# Fitting a helical minibinder to an Mrr domain protein

A surface that mixes greasy side chains with charged ones poses a chemical problem: a binder must cover the former without stranding the latter away from water or a partner. Here that surface belonged to a restriction endonuclease type IV Mrr domain-containing protein from Gammaproteobacteria. All structures and binding outcomes were computed, not measured.

Target sequence: MKKQEAGVKMKMQDLRLFNLVFESDPGWILDFSNRTLSAFFDEELNIDIDDERYQEEGTSKAKRVRCLLKKVDRETALRVLNALWKHKTESMPELAEQSRNDWLALISRLENTDADTATGVKPVQSWRGTDWLSLIADMNEMKTLAPHPRGFRFESWLAELFSTFKLAPRSSFRNTGEQIDGSFRLNDEFYLMEAKWHQNRTPAADLHVFEGKLSTKATWTRGVFISWMGFTDEGLTAFGKGKRVICVSGYDLYHSLNQRIALPDLLDAKLRHAAETGEPYAQFDRLYTLKDKISGTPK

Starting binder: MSRRELINKIFKEAQRAIFLAYHKAKDALNEAIFLDLGEAVEKALKALLEALKKAIKRLHELHEEAVKAEEEYERRKRRRR

Co-folded model of the target and the binder:
Amino acid sequence: MKKQEAGVKMKMQDLRLFNLVFESDPGWILDFSNRTLSAFFDEELNIDIDDERYQEEGTSKAKRVRCLLKKVDRETALRVLNALWKHKTESMPELAEQSRNDWLALISRLENTDADTATGVKPVQSWRGTDWLSLIADMNEMKTLAPHPRGFRFESWLAELFSTFKLAPRSSFRNTGEQIDGSFRLNDEFYLMEAKWHQNRTPAADLHVFEGKLSTKATWTRGVFISWMGFTDEGLTAFGKGKRVICVSGYDLYHSLNQRIALPDLLDAKLRHAAETGEPYAQFDRLYTLKDKISGTPK
Amino acid sequence: MSRRELINKIFKEAQRAIFLAYHKAKDALNEAIFLDLGEAVEKALKALLEALKKAIKRLHELHEEAVKAEEEYERRKRRRR
Repeated sequence: MKKQEAGVKMKMQDLRLFNLVFESDPGWILDFSNRTLSAFFDEELNIDIDDERYQEEGTSKAKRVRCLLKKVDRETALRVLNALWKHKTESMPELAEQSRNDWLALISRLENTDADTATGVKPVQSWRGTDWLSLIADMNEMKTLAPHPRGFRFESWLAELFSTFKLAPRSSFRNTGEQIDGSFRLNDEFYLMEAKWHQNRTPAADLHVFEGKLSTKATWTRGVFISWMGFTDEGLTAFGKGKRVICVSGYDLYHSLNQRIALPDLLDAKLRHAAETGEPYAQFDRLYTLKDKISGTPK
Repeated sequence: MSRRELINKIFKEAQRAIFLAYHKAKDALNEAIFLDLGEAVEKALKALLEALKKAIKRLHELHEEAVKAEEEYERRKRRRR
């Protein structure tokens, strides 16, 4: 049996991050045409991207580049990724800045031979000035209210929470009596938000309705669904994978606040898990071990 | 610089410019959604995005046509020598 390279090849999770950074539109890689992509790979990398072996998954620019990345060793994959990133930063610096966090996540994974032992260090936003005790006290008071006043208090508490962590919510959320609708900004991207505090856990039907709302906006619009009572296992399974919806429960919010984990960091951890696995929900305990809870950095 | 190199440079610069305009329009749509500017504004920006996407694809085709035309010109020039 022929020996392969000893380095770790790109995994599907790595390719999902690749898509976020470099697949500028379905099937596109940045600003490249077929002609300019071929010239770029030839001139910068000495790679024939037109080779038939890279067409096994399809012929679009993005499919061919992903196919190449699956076939090459880690060193060659890093050469390709760094060349594409250099092109992006030189030609479209504003777009590069918008994707910088996803780029750093991708490179951090590939520069480590084992993602489970990754020790990449991101700058941690200081939240020392945050009034954690006030947020927690308001949360606990809210839980003692009857359902109707609780729904309005939940709306105001969410607005305070999102504003406190600089997620740039609209000046007010919209409360329909059944649910709270809103939007916010995280890492220079816009998200739609829906929140509920009902007696029962959220079933698949509610998640599908919210995904339907996202589909009326733009094909890339992502959303966050907050259910205080959480989600049914059957509902999450029926909703499925690869969706644009990220799920957050009251359990997640309670534990993140009590452990001084900022909402942007919790959302980033959930988004990364969804990008890597396709799962719409990862409970707080799956994202944070005891060691991570002490450091405030997810595993 | 050869004629073929000039053609490629001109089209590459135009392709980059229209690609950036497309992404500015995406940013405008995202802002309209975030600010809840209404369905009419969102529909207009989606129409703009579709027009720019079509223009990008057409520009790629025109680049190919220009290169092919230059190759034919070069062949005819060599044969008439």

The binder's first helix lay across the target's Ser24, Trp28, Leu30, Asp31 and Met92, while its second ran past the target's Trp28, Ser33 and Arg35. Each candidate mutated the best design so far and was compared with it.

## Gln15 to Ile, Glu64 to Asp

Isoleucine in place of Gln15, with aspartate in place of Glu64, seemed to help predicted binding, and both were kept. Position 15 remained peripheral, and the shorter Asp64 preserved the salt bridge to the target's Arg35. The binder's Phe19 and Leu20 gained contact with the target's Leu95, perhaps explaining the improvement.

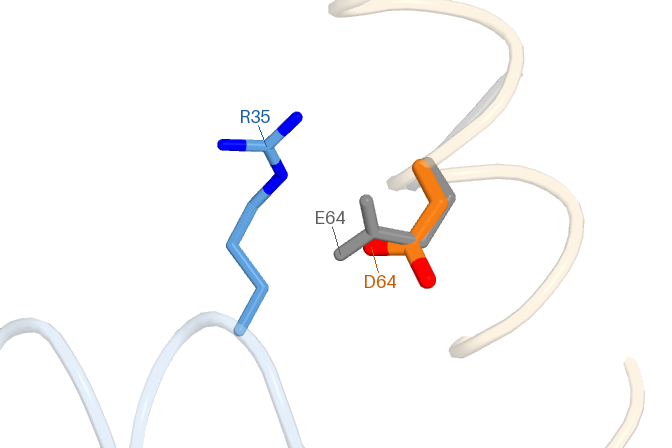
Aspartate in place of Glu64 beside Arg35, with the old side chain gray, the new one orange and the target blue. Dashes in these pictures mark polar contacts in a single prediction; the description keeps to bonds found in a majority of the models.

## Glu31 to Ala, Ile56 to Ala

Once alanines replaced Glu31 and Ile56, the predicted binding became far weaker. No reliable pose emerged. Glu31 had only grazed the target's Tyr251 and His255, whereas Ile56 had rested on its Trp28, making lost hydrophobic cover the likelier cause.

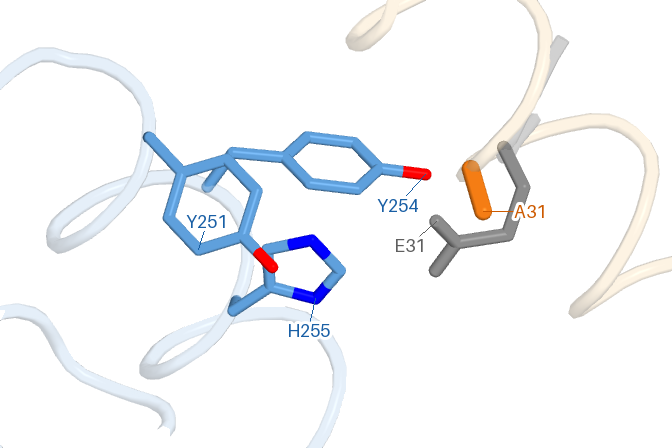
Alanine in place of Glu31, with the target's Tyr251, Tyr254 and His255.

## Phe19 to Leu, Asn30 to Ile

With leucine in place of Phe19 and isoleucine in place of Asn30, predicted binding went down. The phenyl ring had nestled among the target's Ser24, Leu30, Asp31, Met92 and Leu95. In a shifted pose, leucine reached only the target's Glu23, and Ile30's packing against the target's Tyr254 apparently could not compensate.

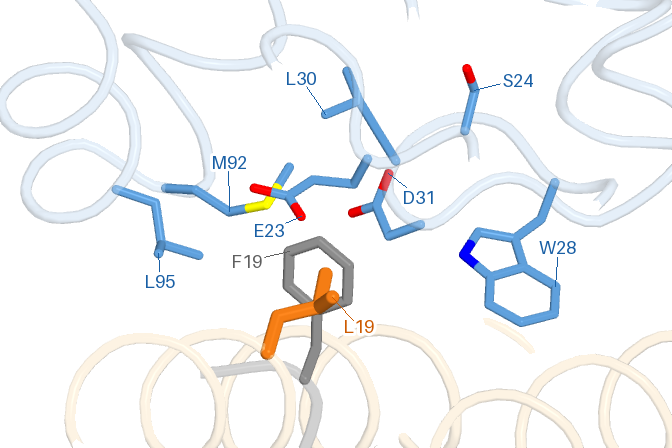
Leucine in place of Phe19, with the target's Glu23, Leu30 and Met92.

## Leu20 to Tyr, Asp27 to Tyr

Tyrosines in place of Leu20 and Asp27 seemed to hurt predicted binding. Position 20 traded hydrophobic contact with the target's Leu95 for a hydrogen bond to its Glu94, probably a poor exchange where water competes. Tyr27 found no lasting partner.

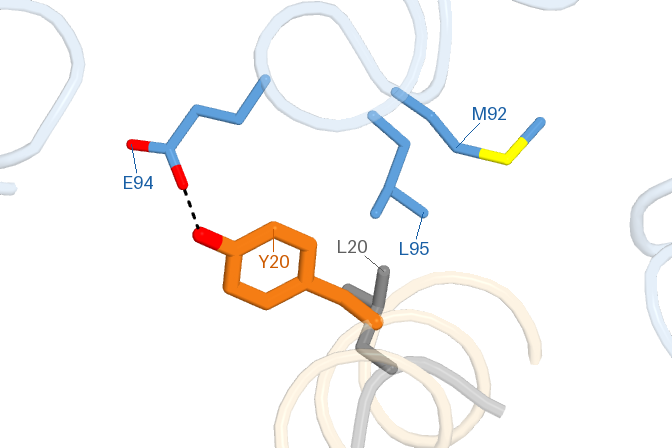
Tyrosine in place of Leu20, with the target's Met92, Glu94 and Leu95.

## Phe34 to Leu, His60 to Tyr

Once leucine replaced Phe34 and tyrosine replaced His60, modelled binding became much weaker. Position 34 left the target's Trp228 and Gly250, while position 60 moved from the target's Asp31 and Ser33 to its Trp28 and Leu30. The binder's Phe19 lost much of its packing, suggesting that the disturbance spread.

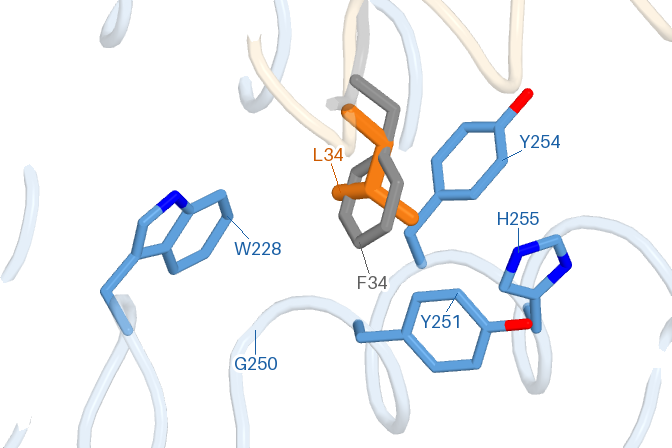
Leucine in place of Phe34, with the target's Trp228, Tyr251 and Tyr254.

## Phe19 to Ile, Phe34 to Leu, Leu35 to Gly

With isoleucine in place of Phe19, leucine in place of Phe34 and glycine in place of Leu35, predicted binding fell sharply. Ile19 retained only the target's Asp31, and Leu34 lost contact altogether. Position 35 had no steady partner either way, though glycine may have loosened the helix.

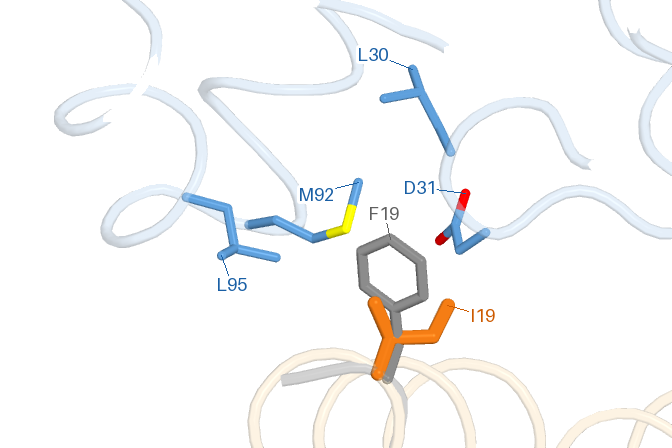
Isoleucine in place of Phe19, with the target's Leu30, Asp31 and Met92.

## Phe19 to Val, His23 to Tyr, Leu35 to Phe

Valine in place of Phe19, tyrosine in place of His23 and phenylalanine in place of Leu35 seemed to hurt predicted binding badly. Tyr23 kept histidine's neighbours, and Phe35 reached the target's Tyr251 and Tyr254. Valine, however, touched only the target's Asp31, presumably leaving the hydrophobic patch underfilled.

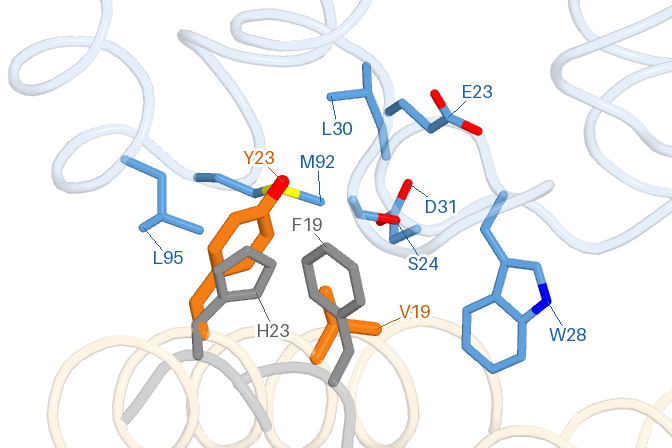
Valine in place of Phe19 and tyrosine in place of His23, with the target's Ser24, Asp31 and Leu95.

## Lys24 to His, Asp36 to Trp

Once histidine replaced Lys24 and tryptophan replaced Asp36, expected binding became far weaker. Histidine, shorter and mostly neutral, lost the salt bridge to the target's Glu94. That may have outweighed Trp36's new contact, from the binder's loop, with the target's Met229.

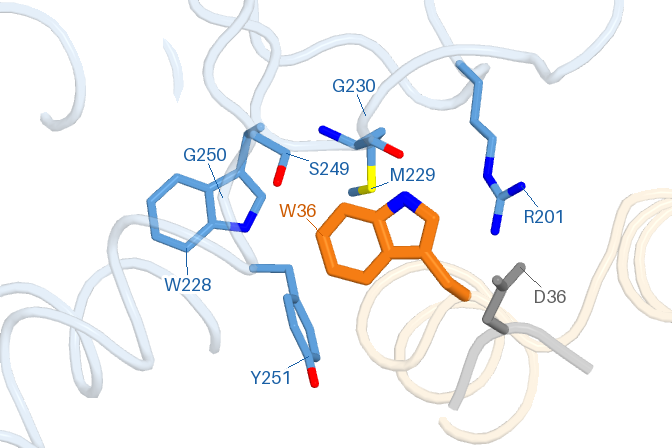
Tryptophan in place of Asp36, with the target's Trp228, Met229 and Tyr251.

## Phe19 to Asn, Phe34 to Ser

With asparagine in place of Phe19 and serine in place of Phe34, predicted binding dropped steeply. The complex had no dependable pose, plausibly because small polar groups could not cover the surfaces those rings had occupied.

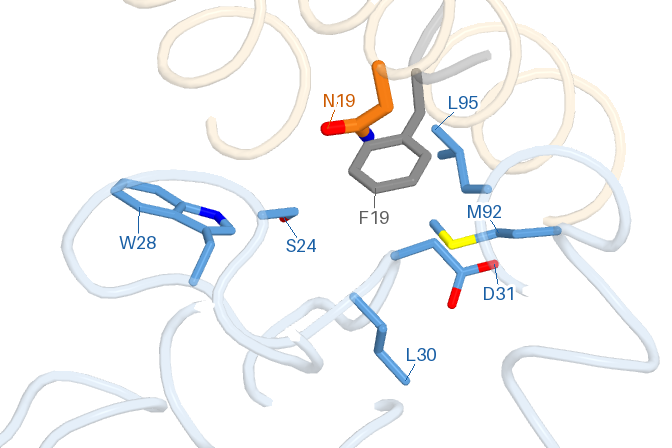
Asparagine in place of Phe19, with the target's Leu30, Met92 and Leu95.

## Phe19 to Tyr, Asp64 to Glu

Tyrosine in place of Phe19, with glutamate in place of Asp64, seemed to hurt predicted binding. Tyrosine preserved the ring's packing and added a hydrogen bond to the target's Ser24, but Glu64 lost the salt bridge to the target's Arg35. Either mutation could have been responsible.

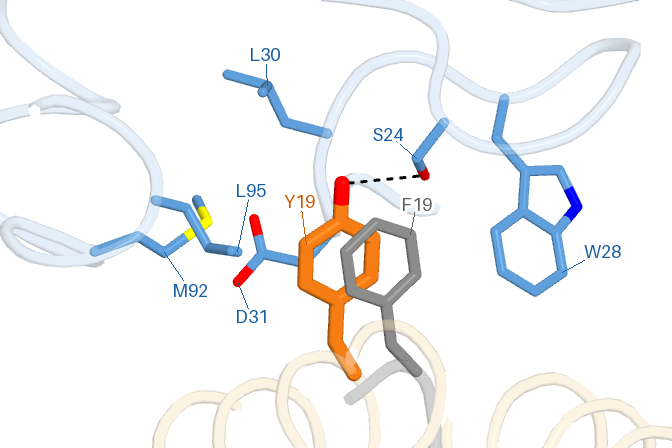
Tyrosine in place of Phe19, with the target's Ser24, Leu30 and Met92.

## Lys12 to Pro, Asp27 to Glu, His60 to Asp

Once proline replaced Lys12, glutamate replaced Asp27 and aspartate replaced His60, the design became a tighter binder in the prediction, and all were carried forward. Pro12 settled against the target's Thr36, and the longer Glu27 hydrogen-bonded to its Gln98. Asp60 engaged the target's Asn34 backbone and formed a salt bridge with its Lys61. That charge pairing was an attractive explanation, though never tested alone.

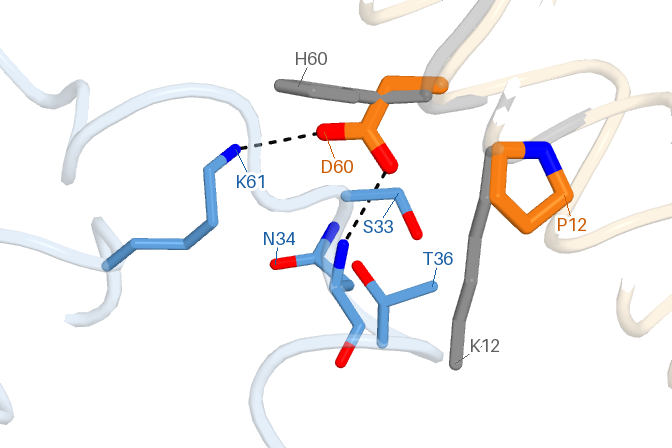
Aspartate in place of His60 and proline in place of Lys12, with the target's Asn34, Thr36 and Lys61.

## Phe19 to Tyr, Lys26 to Gly

With tyrosine in place of Phe19 and glycine in place of Lys26, predicted binding went down. Tyrosine again hydrogen-bonded to the target's Ser24, which Lys26 had only brushed. The contacts offered little explanation; burying a hydroxyl or putting glycine in a helix may have been costly.

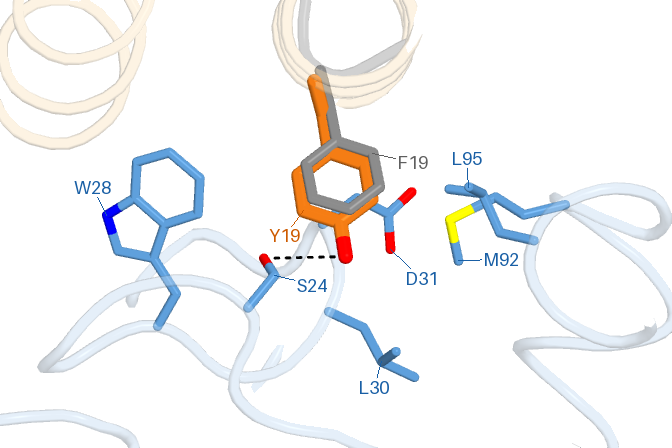
Tyrosine in place of Phe19, with the target's Ser24, Trp28 and Leu95.

## Ile7 to Val, Glu27 to Lys, Ile33 to Leu

Valine in place of Ile7, lysine in place of Glu27 and leucine in place of Ile33 seemed to hurt predicted binding. Position 7 had been marginal, and Leu33 gained contact with the target's Phe190. The charge reversal at 27 removed the hydrogen bond to the target's Gln98, a possible cause.

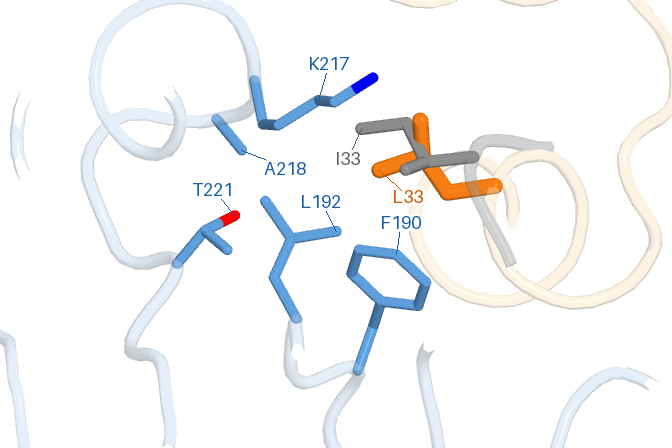
Leucine in place of Ile33, with the target's Phe190, Leu192 and Lys217.

## Lys26 to Trp, His63 to Tyr

Once tryptophan replaced Lys26 and tyrosine replaced His63, modelled binding became much weaker. The pose shifted, with Trp26 lying against the target's Ala146, Pro147, Arg150 and Gln199. Position 63 lost its hydrogen bond to the target's Ser33, as did the binder's Asp60 to the target's Asn34. The added bulk apparently displaced useful polar contacts.

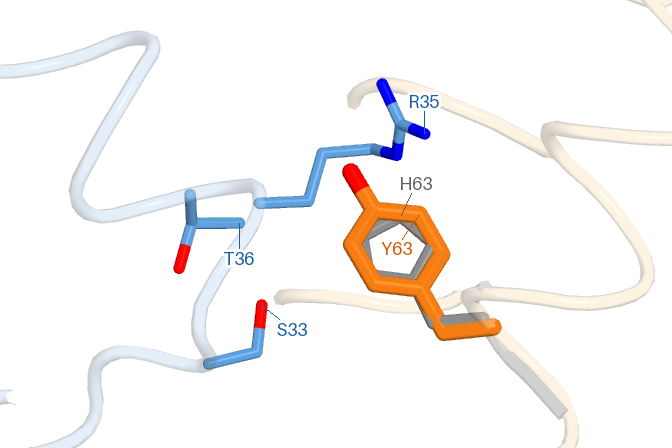
Tyrosine in place of His63, with the target's Ser33, Arg35 and Thr36.

## Lys26 to Glu, Asp64 to Glu

With glutamates in place of Lys26 and Asp64, predicted binding fell sharply. Glu64 exchanged a hydrogen bond to the target's Asn34 for a salt bridge to its Arg35, and Glu26 found no partner. These changes hardly explained so large a drop, though repulsion from the target's Asp25 may have contributed.

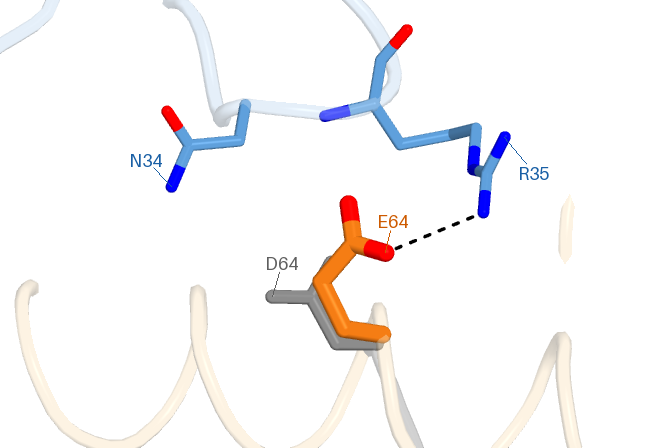
Glutamate in place of Asp64, with the target's Asn34 and Arg35.

## Ile15 to Met, Lys57 to Asn

Methionine in place of Ile15, with asparagine in place of Lys57, seemed to help predicted binding, and both were kept. Flexible methionine packed against the target's Ser33, which isoleucine had only skimmed. Asn57 hydrogen-bonded to the target's Trp28, where lysine had no steady hold. Together these apparently outweighed lost hydrogen bonds to the target's Asp25 and Gln98.

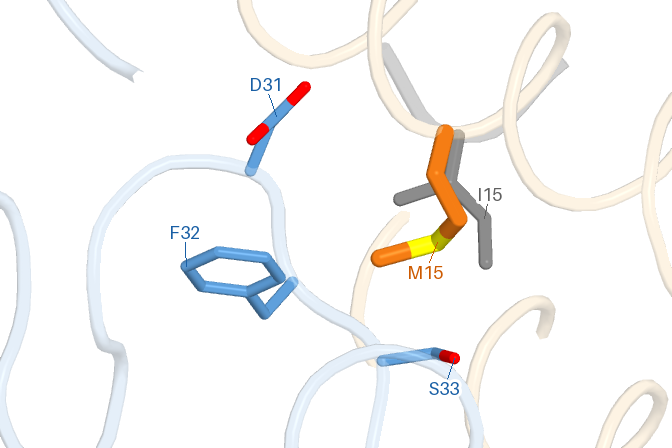
Methionine in place of Ile15, with the target's Asp31, Phe32 and Ser33.

## What the target wants

That last candidate was the best overall, predicted to bind far better than the start. It carried Pro12, Met15, Glu27, Asn57, Asp60 and Asp64.

Final binder: MSRRELINKIFPEAMRAIFLAYHKAKEALNEAIFLDLGEAVEKALKALLEALKKAINRLDELHDEAVKAEEEYERRKRRRR

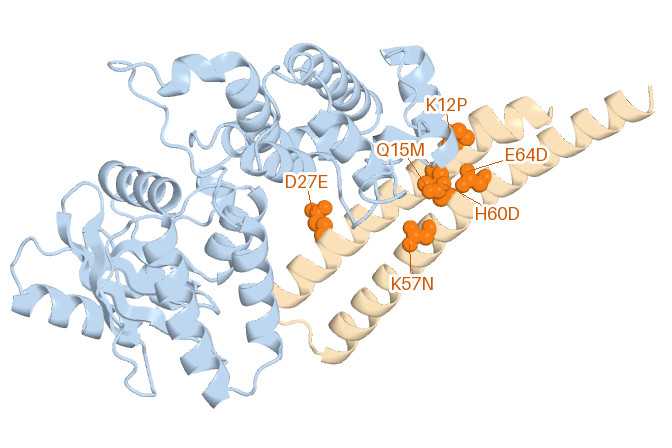
The final complex, target pale blue and binder pale orange, with side chains that differ from the start as orange spheres.

The predictions favored phenylalanine at binder position 19, covering the target's Trp28, Leu30, Met92 and Leu95, supported by hydrophobic Leu20 and Ile56, with another ring at 34 near the target's Gly250. Around this core they favored complementary charges: binder Arg16, Lys24 and Asp60 facing the target's Asp31, Glu94 and Lys61, respectively. Compact hydrogen-bonding side chains suited binder positions 57, 63 and 64, along the target's Trp28, Ser33 and Asn34.

Since mutations always came in groups, each preference remained an inference. The predictions argued against shrinking either phenylalanine, adding a hydroxyl at 19, replacing Lys24 or Lys26, and crowding the polar edge with large aromatics, even when these made new contacts.